Shaping a minibinder for a Hint domain protein

The target is a Hint domain-containing protein from Pararhodobacter sp., and the binder is a helical miniprotein of 63 residues. Every structure and binding outcome here is computed, not measured.

Target sequence: MSRSDFGGVAEGLIAGTLVATELGWQPVQDLRAGDRVVTFDNGMRKLTAVGISTLWTAQTSAPRSVWPVHIPKKALGNREVMSLLPNQTVLIESDQAEALFGDPFLMVSAGVLEGFNGITRVPPAREMTIVTLEFSRDEIVYANGTTLVHCPATQQQHVQGAQNIVTLGSHTAYQRLTYAQGRLLVASMQA

Starting binder: MKKFKFSFKDFKYFAFEVFKELAEDEDPKELIEKYEKKLKELVKKNPEYLELLEAYIRLFKGI

Modelled complex:
């Protein structure tokens, strides 16, 4: 296990999220190792591992840092309302990303998006099923449409404390923004 | 040209733009039919991408 950032739960998709696979859109909790997922950068790639875990919270004690990000229909290219864990890395495409950072595609933590297009934070359900999808290399997958979410490599090692470039597959890398940079991007996209 | 009229990078951006357009449309049926036809033509010209393009067709239809 790489590490747990205790400002929030590690990456993972909440059960019910639809993921683009070779067989069409499938609920993330139905996926198994060996299934072929359509990835943004590398075509169809096989899952090397799928983890399923349950998060239990007492709502009165859950700090806001773990509250899911609630994403209304169409707010991030999603056809359906969806929720993401606040520390889930997503890939955002915008003209403002290119203008500010030199690349139209940038990675941010989902929590950074609070306030954009009606995106909010909501208290966690008492029980949430979290599914982690792992590949041989980091990959970006489609969730509920064009919401682009990062999935880690199995056995990938991370530099502790800072990771501002995320390499996906053999030849693709994206800049991962800090929270402050992400908030600057969001402010620009709202202007 | 030595090779290639249809790169994976070109397809990636095409598919992403199609998904965005379909996600915004309240009734995307005509757009889905249009893009299915276009993808079938791309498969004819790029048979090495057959499985991927068929997967995208299924995804467009299920959006």
């Amino acid at each position: 296990m790489s590490r747990s950032d205790f400002g929030g739960v590690a990456e993972g998709l909440i059960a019910g999220t639809l993921v683009a696979t070779e067989l069409g859109w499938q609920p993330v909790q139905d996926l198994r190792a060996g299934d072929r997922v359509v990835t943004f950068d590398n075509g169809m790639r096989k899952l090397t591992a799928v983890g399923i875990s349950t998060l239990w919270t007492a709502q009165t004690s859950a700090p806001r840092s773990v509250w899911p990000v609630h994403i209304p229909k169409k707010a991030l290219g999603n056809r359906e309302v969806m929720s993401l864990l606040p520390n889930q890395t997503v890939l955002i495409e915008s003209d403002q990303a290119e203008a500010l950072f030199g690349d139209p595609f940038l990675m941010v933590s989902a929590g950074v998006l609070e306030g954009f297009n009606g995106i909010t934070r909501v208290p966690p359900a008492r029980e949430m099923t979290i599914v982690t999808l792992e590949f041989s290399r980091d990959e970006i997958v489609y969730a509920n449409g064009t919401t682009l979410v990062h999935c880690p490599a199995t056995q990938q090692q991370h530099v502790q404390g800072a990771q501002n470039i995320v390499t996906l597959g053999s030849h693709t890398a994206y800049q991962r923004l800090t929270y402050a940079q992400g908030r600057l991007l969001v402010a620009s996209m709202q202007a | 040209m030595k090779k290639f009229k249809f790169s994976f990078k070109d397809f990636k951006y095409f598919a992403f733009e199609v998904f965005k357009e379909l996600a915004e449309d309240e009734d995307p049926k005509e757009l889905i039919e249009k893009y299915e036809k276009k993808l079938k033509e791309l498969v004819k010209k790029n048979p090495e991408y057959l499985e991927l393009l068929e997967a995208y067709i299924r995804l467009f239809k299920g959006i």

The site combines strands and loops. The target's strands supply hydrophobic side chains such as Trp25, Val38, Phe105, Tyr142 and Leu148, while its loops add Phe40 and the charged Glu22, Asp41, Lys74 and Arg79. The binder meets this surface mainly with its first and third helices. Each mutant is built on the best design so far, the incumbent, and compared with it.

1. What does Phe16Ser/Arg58Trp do to the starting binder? Predicted affinity falls sharply. The mutant has no reliable modelled pose, so only the old contacts offer clues. Binder Phe16 lies against target Phe40, Glu93, Phe105, Thr146 and Leu148, a largely hydrophobic patch that serine could hardly cover. Binder Arg58 hydrogen-bonds to the backbone of target Glu22. Either loss could matter.

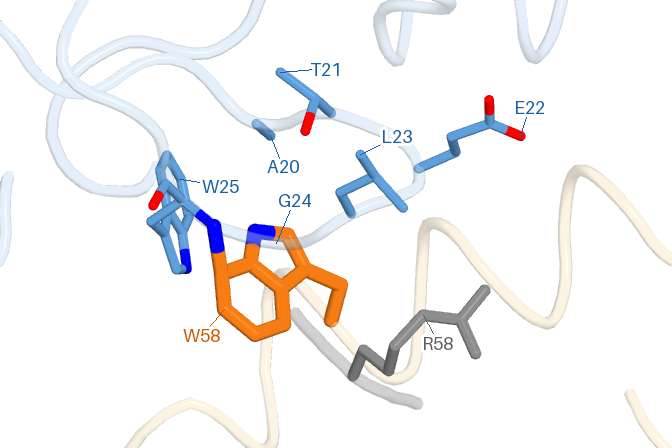
Arg58Trp near target Glu22, Leu23 and Trp25, with the old side chain gray, the new one orange and target residues blue. Only one of the repeated predictions is pictured each time, with dashes for its possible hydrogen bonds; only those that persist from model to model count as bonds in the text.

2. How does Phe8Leu/Ile63Trp fare? Predicted binding is improved, and this mutant becomes the incumbent. At the binder's tip, Ile63 meets only target Arg79, whereas tryptophan also reaches Trp25 and Gly145. A broad ring plausibly suits those aromatic and arginine neighbors. In the first helix, Leu8 keeps target Asn42 but gives up Asp41 and Gly43, and binder Lys12 gains a hydrogen bond to target Tyr174. Neither replacement can take sole credit.

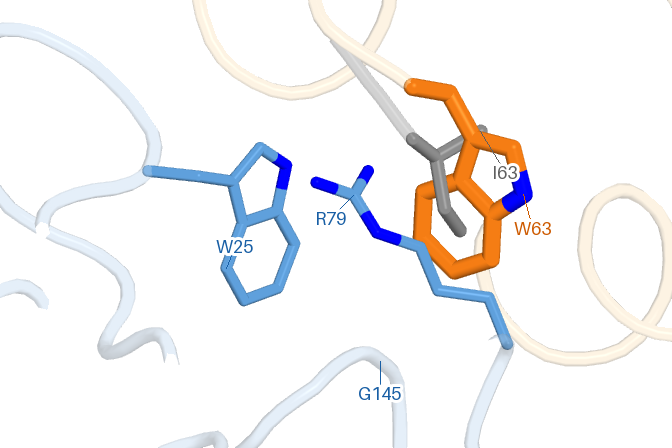
Ile63Trp beside target Trp25, Arg79 and Gly145.

3. What about Leu8Met/Phe16Tyr/Glu26Arg? The combination is expected to hurt. Tyr16 keeps most of the phenylalanine's partners but loses target Glu93, and its hydroxyl may be awkward in this patch. In the binder's loop, Arg26 forfeits the glutamate's salt bridge to target Lys74, though binder Asp25 takes up that pairing. Met8 moves from target Asn42 to Gly43.

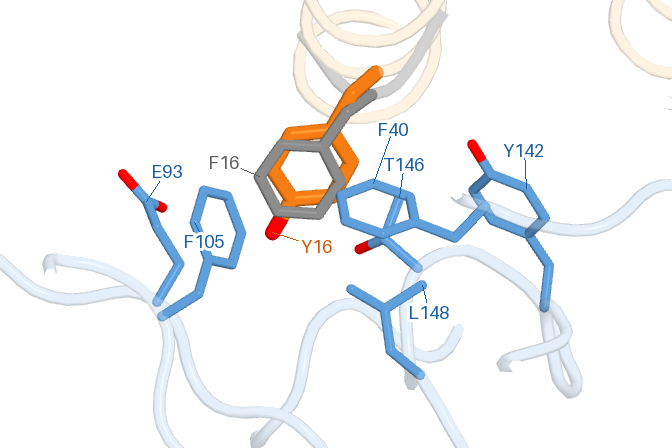
Phe16Tyr among target Phe40, Glu93, Phe105, Thr146 and Leu148.

4. Where does Glu24Lys/Leu52Phe lead? To a large drop in predicted affinity. Binder position 24 only grazes target Lys74 with either charge. In the third helix, Phe52 extends from target Gly43 to Asn42, while binder Leu8 loses its contact with Asn42. The larger ring may be crowding this target loop.

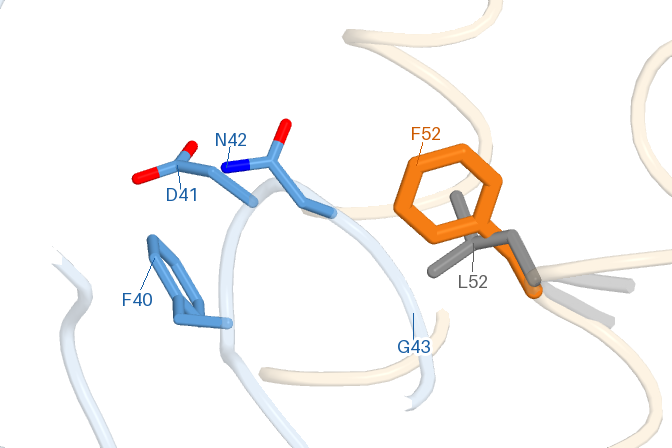
Leu52Phe near target Asn42 and Gly43, with the old binder superimposed on the new pose.

5. What happens with Phe16Met/Glu26Arg/Leu59Arg? Predicted binding is greatly reduced, and no dependable pose emerges. Binder Leu59 normally nestles among target Ala20, Gly24, Trp25 and Val38, an unwelcoming place for a charge. The mutant also gives up the ring at 16 and the acid that pairs with target Lys74, so there are several plausible causes.

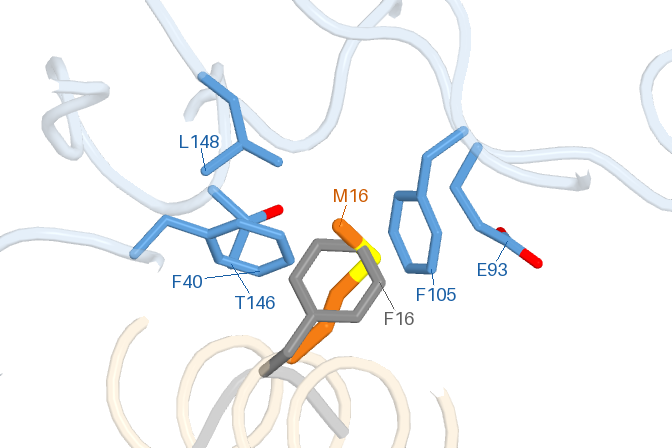
Phe16Met with target Phe40, Glu93, Phe105, Thr146 and Leu148.

6. What is the effect of Lys12Leu/Glu51Val/Trp63Tyr? These are expected to hurt badly. The binder's placement becomes uncertain, but the incumbent shows what is at stake: its Lys12 pairs with target Asp41 and Tyr174, and its Glu51 with target Arg36. Hydrophobic side chains can form none of those polar bonds. Tyrosine also offers a smaller ring at the tip.

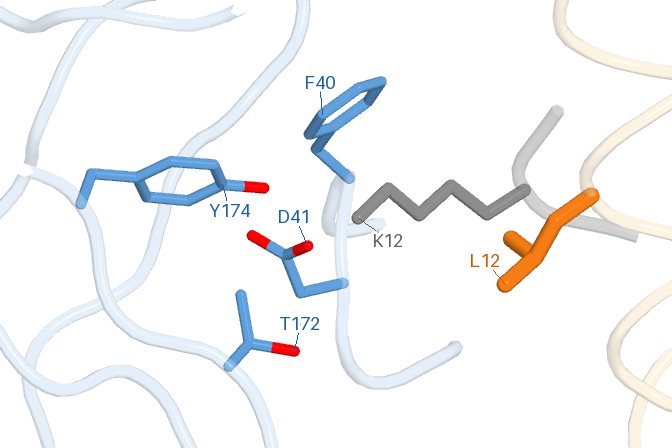
Lys12Leu near target Phe40, Asp41 and Tyr174, with the mutant superimposed on the earlier design's pose.

7. How does Ala23Val/Arg58Tyr compare? Predicted affinity falls steeply. At the end of the first helix, Val23 keeps target Gly77 and adds Arg79. Tyr58, however, merely rests against target Glu22, without the arginine's backbone hydrogen bond or its contact with Leu23. Binder Leu59 also loses target Val38, suggesting a less well seated third helix.

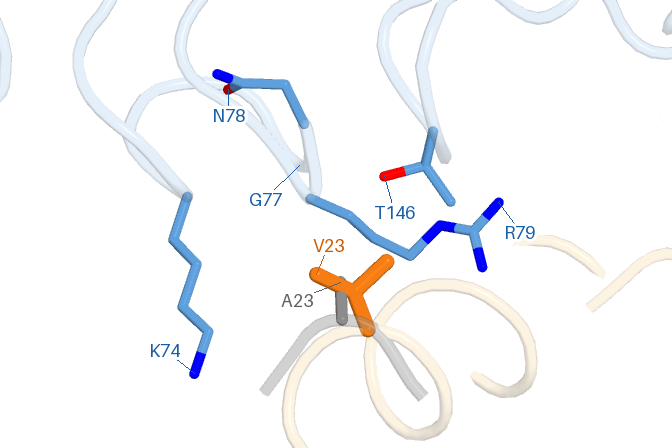
Ala23Val near target Lys74, Gly77 and Arg79.

8. What comes of Tyr13Arg/Tyr56Phe/Leu59Met? Predicted binding is much reduced. Where Tyr13 touches just target Phe105, arginine adds salt bridges to Glu93, Asp95 and Glu98. But the pose shifts: Phe56 and Met59 both leave target Val38 for Tyr142, and binder Phe19 loses target Trp25. The new charge pairs apparently cannot make up for the disturbed packing.

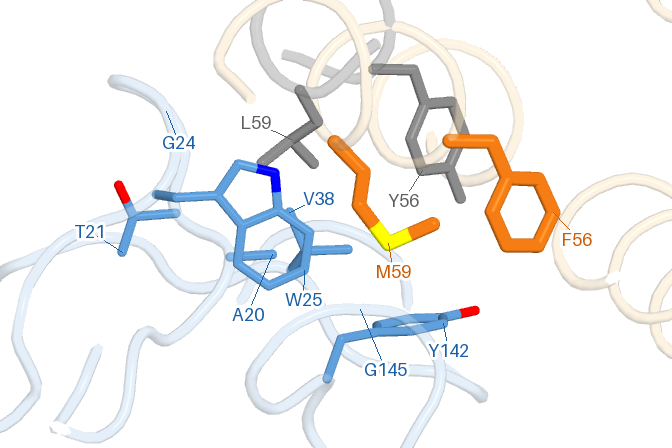
Leu59Met and Tyr56Phe near target Ala20, Trp25, Val38 and Tyr142.

9. And Tyr13Arg/Glu26Asp? Predicted affinity again drops a long way. Arg13 finds the same target acids, the pose shifts, and binder Phe19 parts from target Trp25, this time with the third helix's sequence untouched. That hints that the arginine can draw the binder out of position. The shorter Asp26 also fails to hold target Lys74.

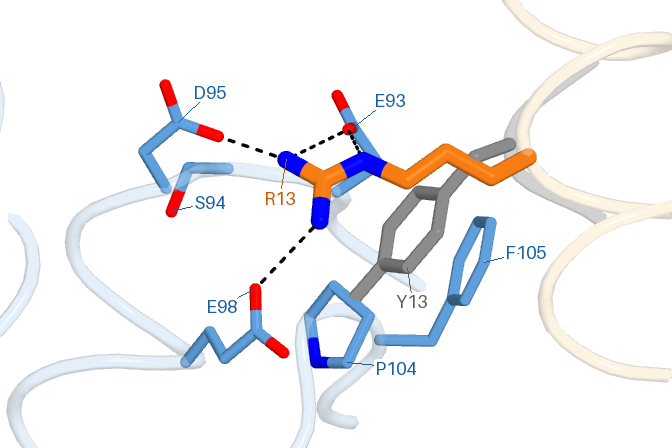
Tyr13Arg near target Glu93, Asp95, Glu98 and Phe105, with the old binder superimposed on the new pose.

10. What does Ala15Val/Ala23Val/Glu24Lys bring? Predicted affinity rises, making this the new incumbent. Binder Val23 touches target Lys74 as well as Gly77, perhaps filling space that alanine leaves open. Val15 only brushes target Tyr142 and Lys24 only brushes Lys74, like their predecessors, so the contacts explain little else. Val23 and Lys24 each appeared in a losing mutant, which casts suspicion on their earlier companions, Tyr58 and Phe52, although Val15 could be compensating here.

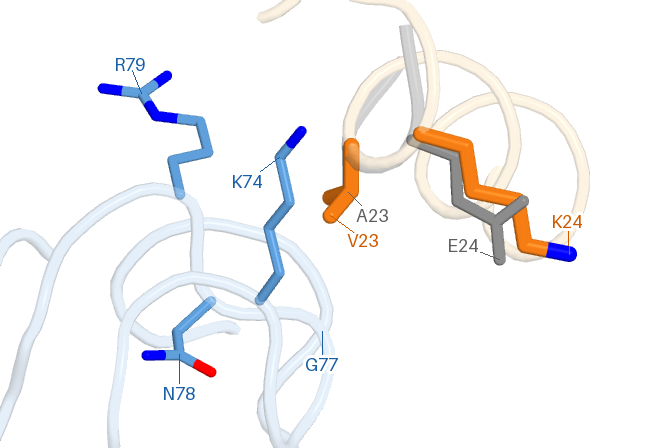
Ala23Val and Glu24Lys near target Lys74, Gly77 and Arg79.

11. How does Phe16Val/Glu26Asp do? Predicted binding is reduced. Val16 retains target Phe40, Glu93 and Phe105 but no longer reaches Thr146 or Leu148, and binder Phe19 loses target Trp25. Asp26 does form a salt bridge with target Lys74 here, so the incompletely covered patch at 16 looks the likelier cause.

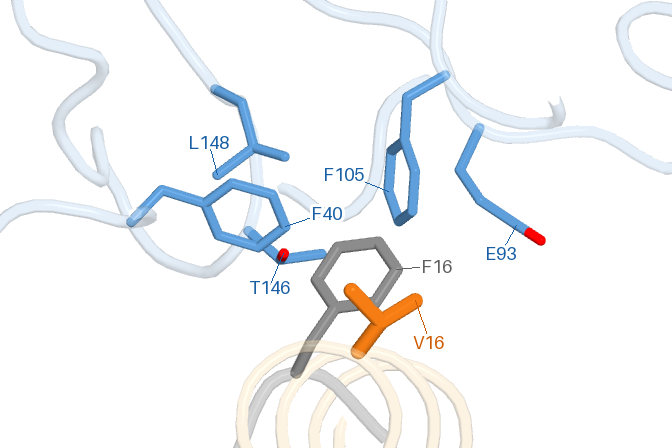
Phe16Val among target Phe40, Glu93, Phe105, Thr146 and Leu148.

12. What follows from Tyr13Arg/Ala55Val? Predicted affinity falls. This time Arg13 makes no salt bridges and scarcely meets target Phe105, so lost aromatic packing may be the common cost of that replacement. Val55 keeps the alanine's target partners, Glu22 and Met44, but binder Leu59 loses target Val38, and binder Glu51 sits near the like-charged target Glu22. The extra bulk may be nudging the third helix.

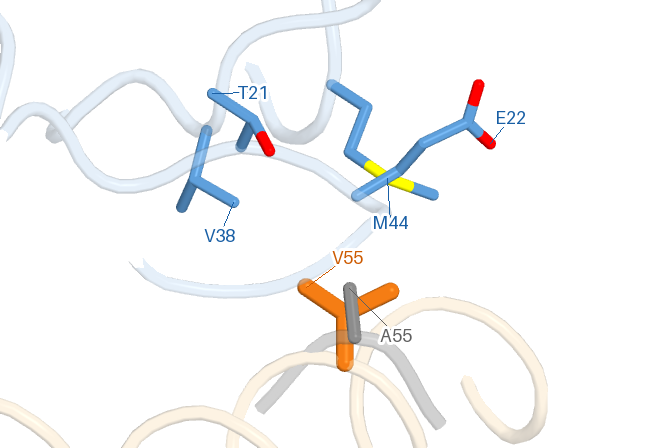
Ala55Val near target Glu22, Val38 and Met44.

13. What does Leu8Phe/Arg58Tyr change? The pair is expected to hurt. Restoring Phe8 recovers target Asp41 and Gly43, but the hydrogen bond from binder Lys12 to target Tyr174 disappears, as in the starting design. Tyr58 only skims the target loop from Glu22 to Gly24, where arginine bonds to the backbone.

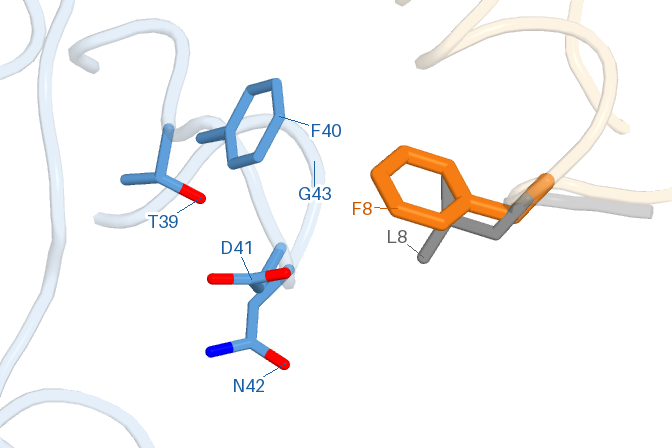
Leu8Phe near target Asp41, Asn42 and Gly43.

14. How about Phe11Tyr/Ala55Val/Arg58Tyr? Predicted binding is heavily reduced. Binder position 11 makes no lasting contact with the target either way. Tyr58 lies against target Leu23 and Gly24 without the hydrogen bond. As before with Val55, binder Leu59 loses target Val38 and binder Glu51 is close to target Glu22, strengthening the case that 55 has little spare room.

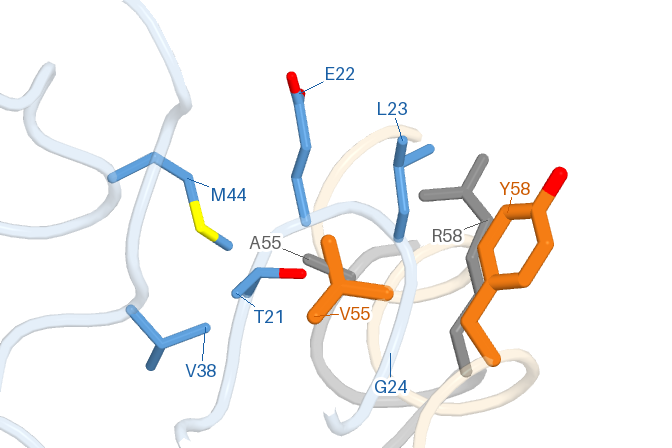
Ala55Val and Arg58Tyr near target Glu22, Leu23, Gly24 and Met44.

15. Where does Tyr13Leu/Arg58Tyr land? Below the incumbent in predicted affinity. Leu13 touches target Glu93 and Phe105, while Tyr58 trades its predecessor's hydrogen bond for contact with target Glu22 and Met44. The pose shifts and binder Phe19 loses both target Trp25 and Tyr142, which may outweigh a new salt bridge from binder Lys9 to target Glu98.

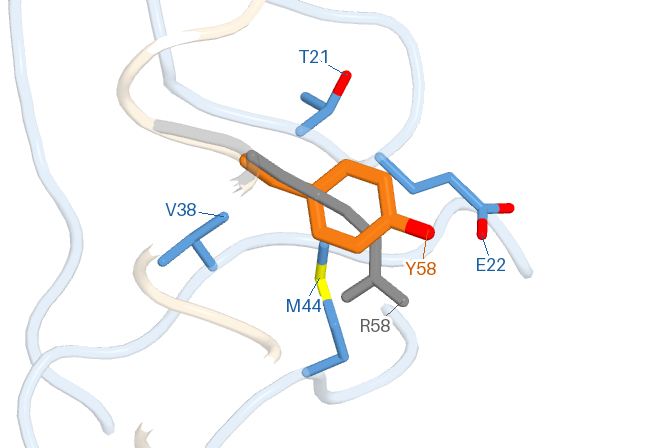
Arg58Tyr near target Glu22 and Met44, with the old binder superimposed on the new pose.

16. What results from Val18Ala/Arg58Tyr/Trp63Leu? Predicted affinity falls sharply. Binder Leu63 keeps its contact and backbone hydrogen bond with target Arg79 but misses Trp25 and Gly145, much like the original isoleucine. Tyr58 again lacks the bond to target Glu22. Binder position 18 has no consistent partner on the target, so any effect there is probably indirect.

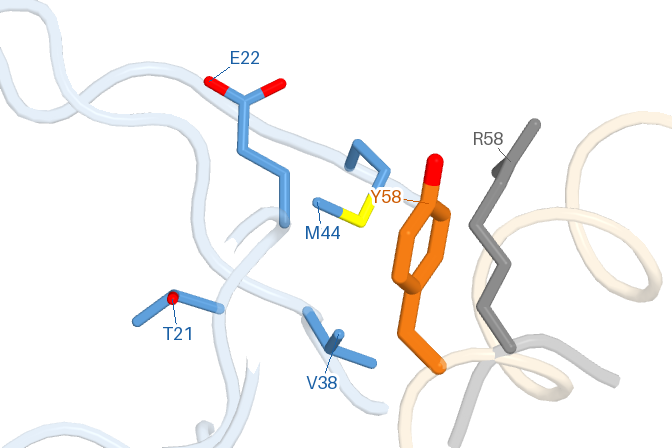
Arg58Tyr beside target Glu22 and Met44, with the old binder superimposed on the new pose.

The best design overall is mutant 10, which carries Phe8Leu/Ala15Val/Ala23Val/Glu24Lys/Ile63Trp. Its modelled interface is confident, and it is predicted to bind better than the starting design.

Final binder: MKKFKFSLKDFKYFVFEVFKELVKDEDPKELIEKYEKKLKELVKKNPEYLELLEAYIRLFKGW

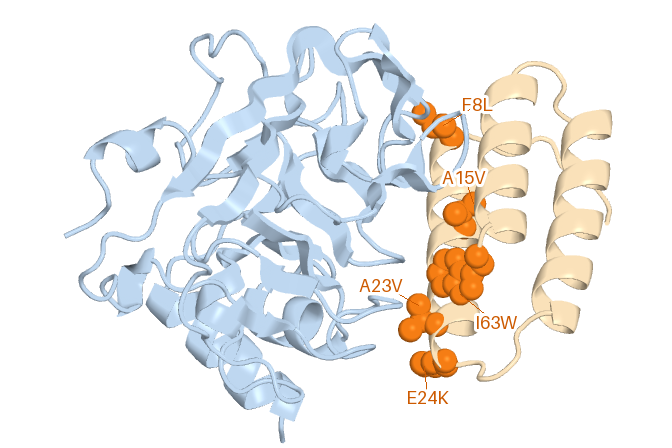
The final complex, with the target pale blue, the binder pale orange and side chains that differ from the start as orange spheres.

What does this target want? No replacement was tested alone, so the lessons rest on recurring patterns. The predictions favor a hydrophobic center: binder Phe16 spanning target Phe40, Phe105 and Leu148, Phe19 against target Trp25 and Tyr142, and Tyr56 and Leu59 against target Val38. Around it, they favor Tyr13 on target Phe105, a large aromatic at binder position 63 beside target Trp25 and Arg79, and compact side chains in Leu8, Val23 and Ala55.

The favored polar anchors are binder Lys12 with target Asp41 and Tyr174, Lys20 with target Glu93, Glu51 with target Arg36, and Arg58 with the backbone of target Glu22. The predictions argue against shrinking or adding polarity to binder position 16, putting an aromatic at 58, adding bulk at 52 or 55, burying a charge at 59, and giving up the ring at 13 to reach the target's acidic patch.